# A helical minibinder against a LysM domain protein

The starting design is a helical minibinder of 92 residues, and the modelling cannot place it on the target with confidence. That target is a LysM peptidoglycan-binding domain-containing protein from Paenibacillaceae. All structures and binding effects here are computed, and none was measured.

Target sequence: MNYIVQRGDTLYTISQRFGVPIDVIIRANRLRPPYVLYVGQPLYIPSTPSPNEVEEEGRIDRLERDVARLNERYSDLNRRVRNLEQRRRT

Starting binder: SEEMEELFEEFFDAIAGMEKEQALIAVSILSNMAVNGPSAVSEEDLELARELLKSPPDEDNEKLKEEVKEGIKEMTPEQKEAFYKILEEILS

Here is the predicted structure of the unmutated complex.
Amino acid sequence: MNYIVQRGDTLYTISQRFGVPIDVIIRANRLRPPYVLYVGQPLYIPSTPSPNEVEEEGRIDRLERDVARLNERYSDLNRRVRNLEQRRRT
Amino acid sequence: SEEMEELFEEFFDAIAGMEKEQALIAVSILSNMAVNGPSAVSEEDLELARELLKSPPDEDNEKLKEEVKEGIKEMTPEQKEAFYKILEEILS
């Protein structure tokens, strides 16, 4: 399907919204690093899995580990951000 | 400047140490902010990029590092300066 990039969209939010992995969107649209999206840009969102469907299982495993790590680090991140803000001032 | 180059190299090394999907998330969030301004990404997405960049290395993706490095070279000086200021806030 064709999607028009909205204000606040990133490849991450679009990927979550449509259930399509970021690298699939990148390949389908021939995006290159640094993967900038502009408001109003047409973006093709494929509905079928990429040719790398075998890698999809490994991607799921990595995401599950990442979710676990993110949960553990969430509260610690706030303290570290405040410390960085103070160091930036000195 | 040397400080800017050092901070970018720290960023590129962090990208090389991430899983590919995580690296794509971090690069996309920060580059969209640098090009489209601070309102281009949510606070939640910016926090996610911070966490990913500060995570211990888990991979060695030199190819992705070089691709991201080459892509950033194509940015305008104003976009690179904006990217640098974001990295300065997140990494130091």

Each variant is built on the baseline, the best design so far, and compared with it. Mutations are always in the binder.

## The surface around target Y12 and I22

The first variant combines D45E in helix 3 with P56N in the following loop, and without a reliable starting pose neither old residue has contacts to assign. Predicted binding is stronger, so this becomes the baseline. Binder E45 hydrogen-bonds to target T10 and lies against T10 and Y12, while N56 makes no lasting contact. Glutamate's extra reach may matter, but so may freeing the loop from a proline, and the two effects cannot be separated.

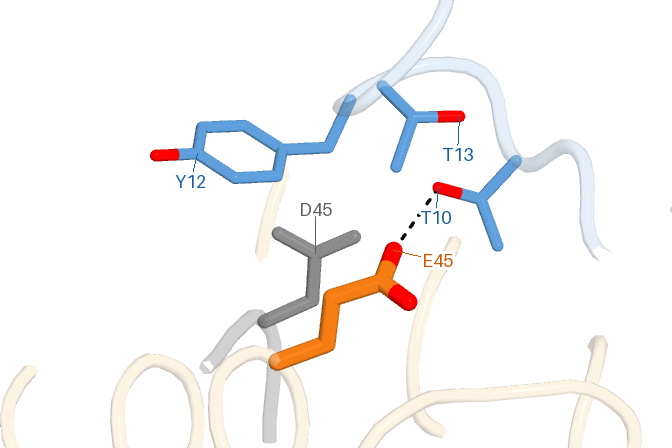
D45E near target T10, Y12 and T13, with the old side chain gray, the new one orange and target residues blue. In every panel, a dashed line is a polar contact in that particular model; the description keeps to bonds found in a majority of the models.

Next come E21M and L48Q. Binder E21, in helix 2, rests on target P21 and I22 and hydrogen-bonds to the backbone of I22 and D23, while L48, in helix 3, leans on target Y12. The modelled interaction gets much weaker, and the complex loses its defined pose. Methionine cannot replace a carboxylate's hydrogen bonds, and glutamine puts a polar group where leucine met a ring. Either could be responsible.

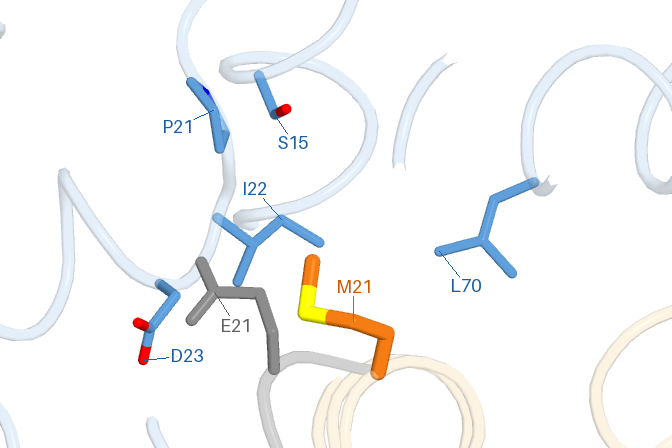
E21M with target S15, P21, I22, D23 and L70.

E21P changes only that glutamate, with its grip on target P21 through D23. It is predicted to be deleterious. Proline keeps no steady hold on the target, and neighbouring binder K20 loses its salt bridge to D23. The likely lesson is that E21's backbone hydrogen bonds help position this end of the helix.

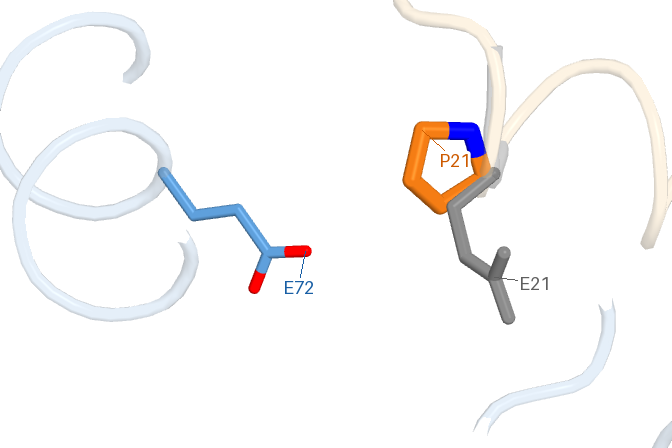
E21P, with the old binder laid onto the new pose and target E72 drawn.

## Helices 2 and 3 against the target's tyrosines

V27I adds one carbon to a helix 2 residue that sits against target P34 and Y35. The mutation is predicted to be neutral and is not kept. Isoleucine meets the same two rings, so the extra bulk apparently fits without finding anything new.

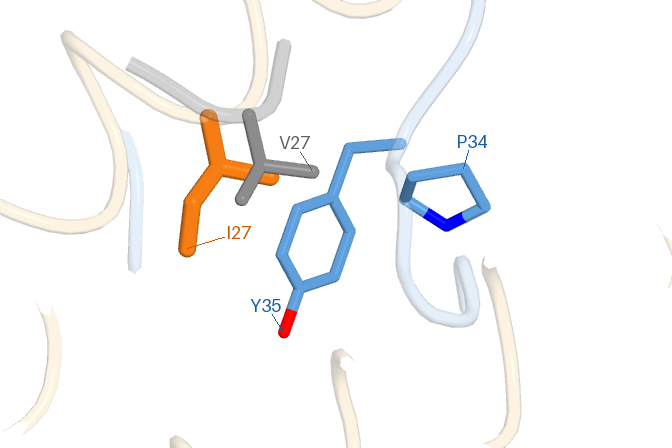
V27I beside target P34 and Y35.

Further along helix 2, N36M replaces an asparagine that hydrogen-bonds to the backbone of target L37. Predicted binding is about the same, and the baseline stands. Methionine gives up the bond and settles against target Y38, plausibly an even trade of a polar contact for a hydrophobic one.

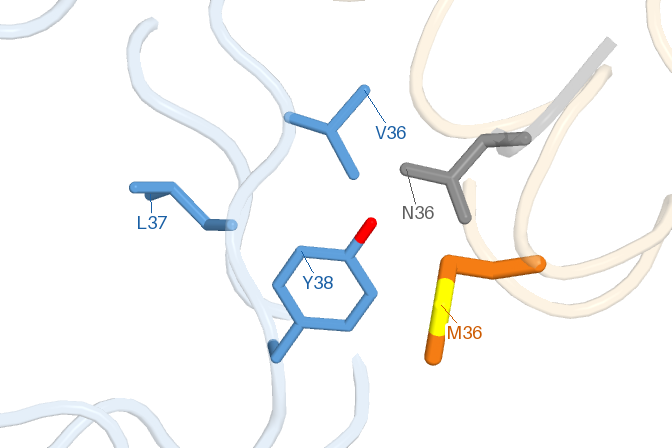
N36M with target V36, L37 and Y38.

L48N returns to the leucine on target Y12, this time alone. It is predicted to be very harmful, and the binder can no longer be placed reliably. Both amides tried here go with a lost pose, which suggests that the tyrosine ring needs a hydrophobic partner.

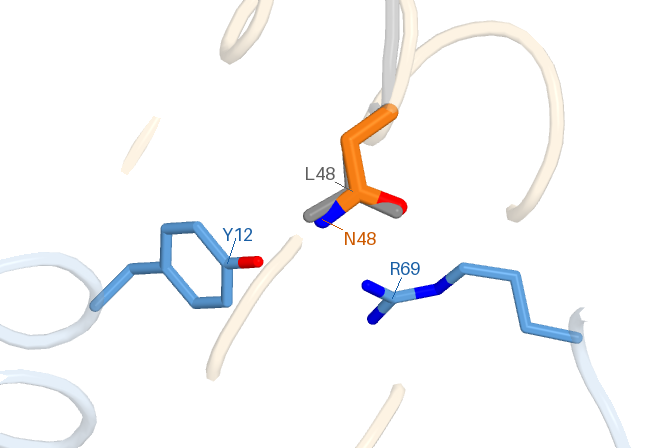
L48N laid onto the earlier design's pose, with target Y12 and R69.

L24K and N32V then change two helix 2 positions together. Binder L24 nestles among target I22, D23, I26 and Y35, and N32 hydrogen-bonds to the backbone of target L37. The modelled interaction gets weaker. K24 forms a salt bridge with D23 and still reaches Y35, but leaves I22 and I26, while V32 touches target T10 and L37 without the hydrogen bond.

The rest of the helix readjusts too. Binder S28 and N36 gain hydrogen bonds to the backbone of target L11 and V39, respectively, and binder S31 meets target V36. However, K20 loses its salt bridge, and E21 loses its contact with P21 and its bond to I22. The gains apparently do not cover the losses, though neither mutation can be blamed individually.

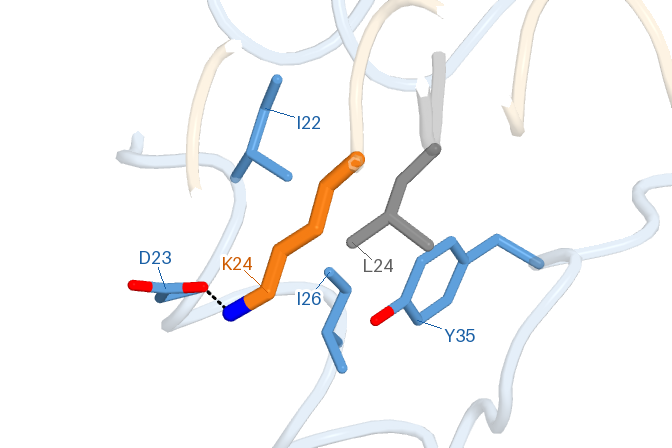
L24K with target I22, D23, I26 and Y35.

## The loop after helix 3 and the start of helix 2

P57G alters a loop residue that has no lasting contact with the target. It is predicted to be beneficial and joins the baseline. Glycine makes no steady contact either, so the contacts do not explain the gain. A more flexible loop might let the helices settle better.

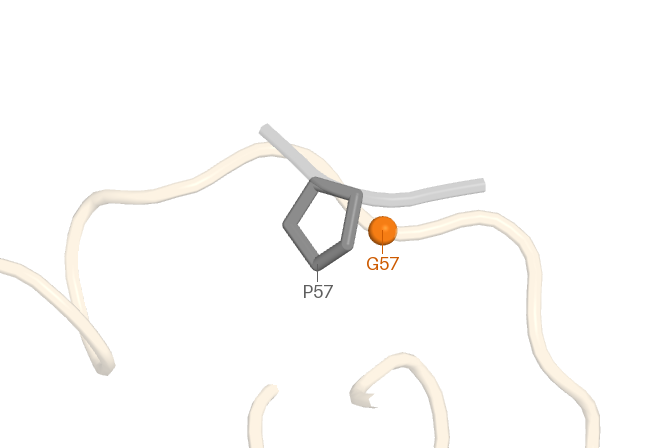
P57G, with no target residue close enough to be drawn.

The next variant pairs K20Y with D58P. Binder K20, in helix 2, lies against target D23 and forms a salt bridge with it, while D58 is a loop residue with no stable target contact. Predicted binding is much weaker. Y20 only grazes D23, P58 engages nothing, and binder E21 loses its contacts with P21 and I22 and its hydrogen bond to D23. The lost charge pair and a stiffer loop are both candidates.

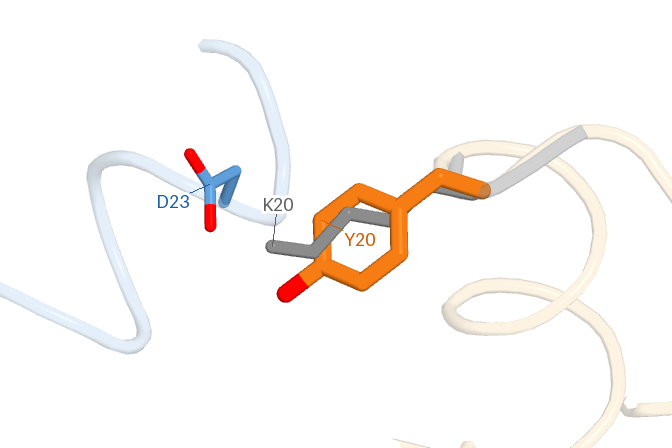
K20Y and target D23, with the old binder laid onto the new pose.

K20Y alone replaces the same salt-bridging lysine and leaves the loop as it is. The mutation is predicted to be harmless, though it brings no gain and is dropped. Tyrosine again just brushes D23, and binder E21 loses its P21 contact and D23 bond but stays on I22. The salt bridge therefore seems dispensable, which points to D58P, alone or in combination, as the earlier problem.

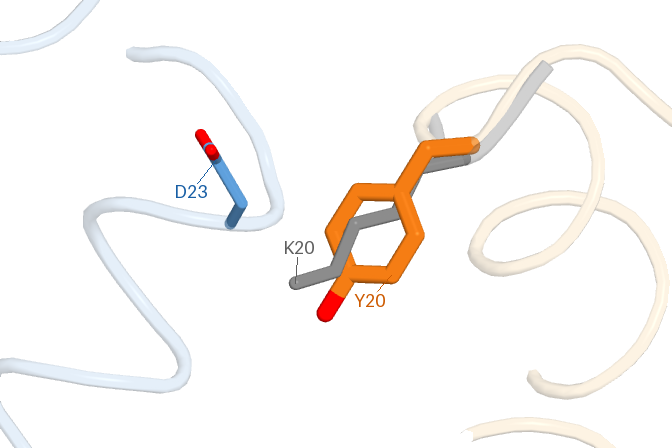
K20Y as a single mutation beside target D23, with the old binder laid onto the new pose.

V27I is tried on the current baseline, where the valine still rests on target P34 and Y35. The modelled interaction is essentially unchanged, so valine stays. Isoleucine keeps both contacts, although binder N32 slips off target V36. Either branched side chain seems to serve.

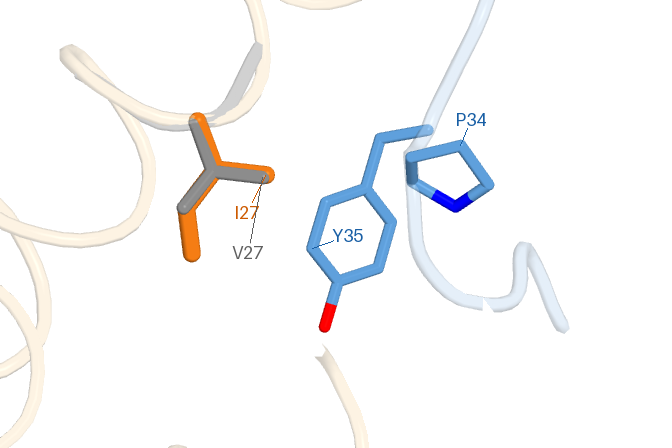
V27I with target P34 and Y35, the old binder laid onto the new pose.

K20Y now comes with K73E, changing both the partner of target D23 and a helix 4 lysine that has no regular target contact. The pair is predicted to be neutral and is not adopted. Y20 makes only a glancing contact with D23, E73 finds no partner, and binder E21 loses touch with P21. Reversing a charge outside the contact surface seems to matter little here.

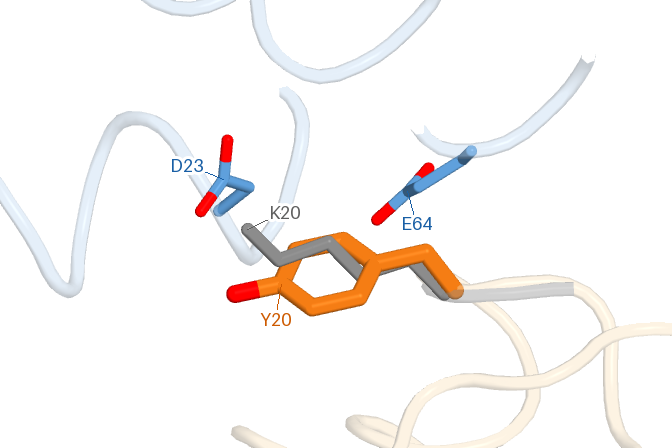
K20Y with target D23 and E64, the old binder laid onto the new pose.

## Around the target's P33 to V36 loop

V68G removes a helix 4 side chain that only skims target P33. It is predicted to be strongly deleterious, and no dependable pose remains. So light a contact hardly explains this. Glycine may instead destabilize helix 4 or leave a gap in the binder's own core.

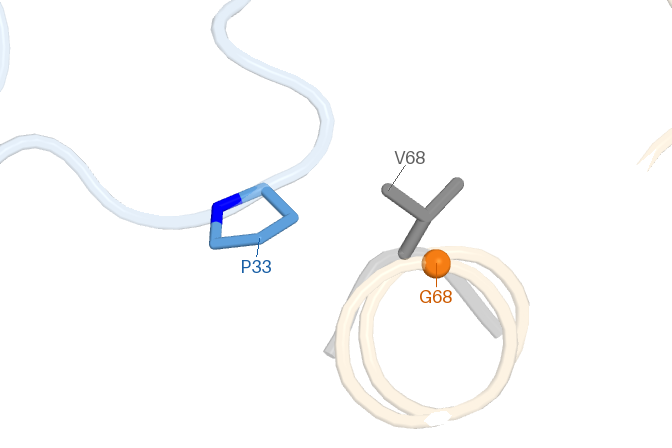
V68G laid onto the earlier design's pose, with target P33.

V27G and L64W shrink one residue and enlarge another. Binder V27 lies on target P34 and Y35, and L64, in helix 4, just reaches Y35. The modelled interaction gets far weaker, and the pose becomes uncertain. Glycine removes the surface that met both rings, and tryptophan may crowd the same region, but their shares are unknown.

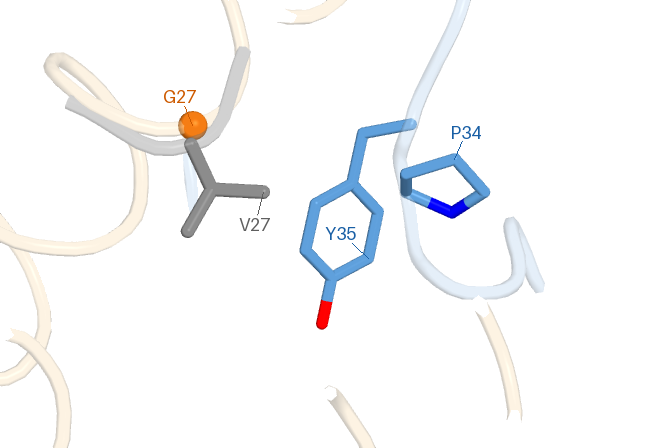
V27G laid onto the earlier design's pose, with target P34 and Y35.

S31G takes away a helix 2 serine that touches target P34 and hydrogen-bonds to its backbone. Predicted binding is stronger, making this the new baseline. G31 only lightly touches target P34 and V36, while binder S28 shifts from target L11 to Y35. Removing the side chain probably lets the helix seat better against this loop, and that appears to be worth more than the hydrogen bond.

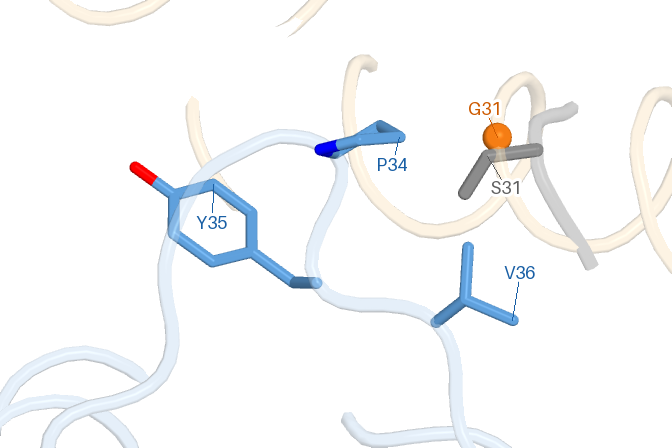
S31G with target P34, Y35 and V36.

## The binder's loops and the rim at target D23

E19D and D58P both change loop residues without persistent target contacts. Together they are predicted to be harmful. Neither replacement engages the target, so the contacts offer no explanation. D58P is shared with an earlier loss, hinting that proline constrains its loop unfavorably, though E19D may contribute.

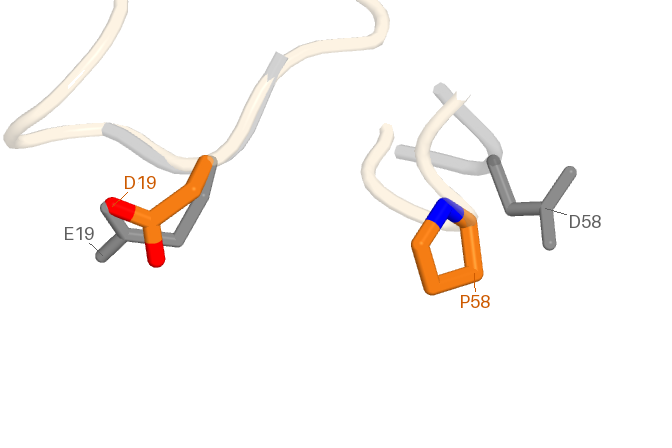
E19D and D58P, with no target residue close enough to be drawn.

K20Y and D58P are then combined on the present baseline. Here binder K20 pairs with target D23 but also sits near the like-charged target R27, and D58 still has no steady partner. Predicted binding is much weaker. Y20 rests against D23 and P58 stays clear, while binder E21 loses its I22 contact and D23 bond and binder M75 leaves target P34. Losses at such separate sites suggest a shift in how the whole binder sits.

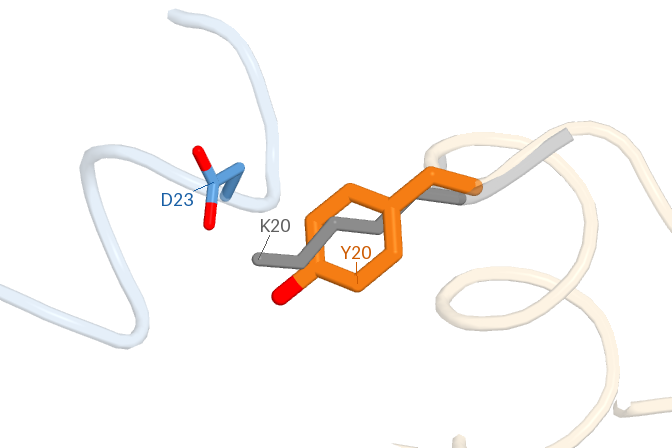
K20Y from the pair with D58P, beside target D23, with the old binder laid onto the new pose.

K20Y by itself removes both the salt bridge to target D23 and the proximity of like charges at R27. It is predicted to be neutral, and lysine is retained. Tyrosine scarcely reaches D23, and binder E21 loses its hydrogen bond to that residue. Lost attraction and relieved repulsion may roughly cancel, and the contrast with the double mutant again implicates D58P.

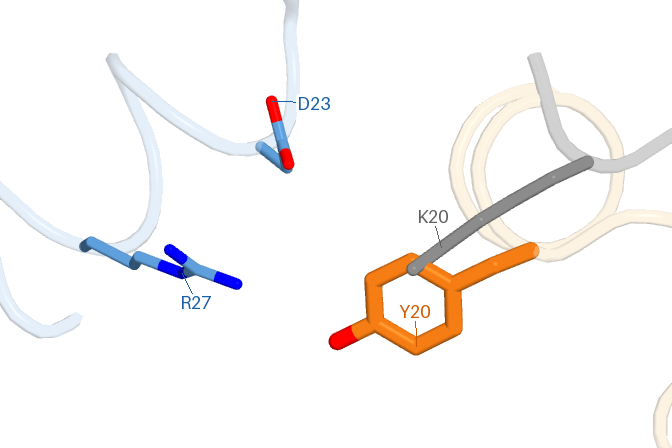
K20Y with target D23 and R27.

## The interface as a whole

The best design carries S31G, D45E, P56N and P57G. Its predicted binding is much stronger than that of the start, and its modelled interface is confident.

Final binder: SEEMEELFEEFFDAIAGMEKEQALIAVSILGNMAVNGPSAVSEEELELARELLKSNGDEDNEKLKEEVKEGIKEMTPEQKEAFYKILEEILS

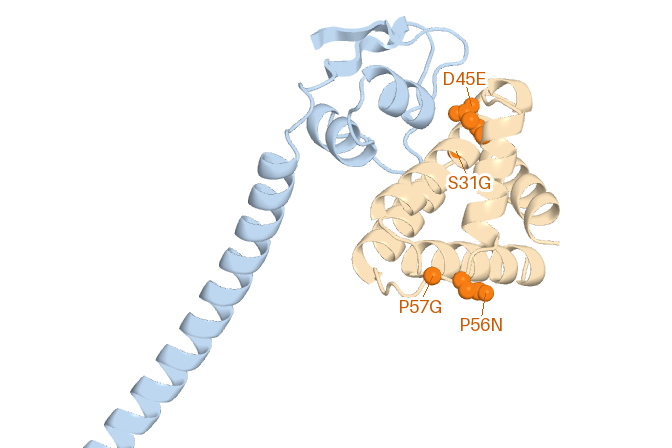
The final complex, with the target pale blue, the binder pale orange and the side chains that differ from the start as orange spheres.

The predictions favor a binder that lays helix 2 across the target from P21 to Y38, with hydrophobic side chains on the rings and aliphatic patches. Binder L24 covers target I22, I26 and Y35, and position 27 takes valine or isoleucine against P34 and Y35. Helix 3 supplies L48 against target Y12, the clearest case for a hydrophobic residue. Binder I25 on target Y12 and I22, V35 on target V36 and Y38, and M75 on target P34 complete the surface, though none was varied.

The favored polar contacts mostly address the target's backbone: binder E21 at I22 and D23, and N32 at Y35 and L37. Binder E45 adds a hydrogen bond to target T10. Position 31 does better as glycine than serine, whereas position 20 accepts lysine or tyrosine and position 36 asparagine or methionine.

The predictions argue against an amide at binder position 48, proline at 21 and glycine at 68, and against the pairs L24K with N32V and V27G with L64W. They also favor keeping proline out of the loop after helix 3. Both variants that remove one there improve, and every variant that adds one at 58 does worse, although only P57G was tested alone.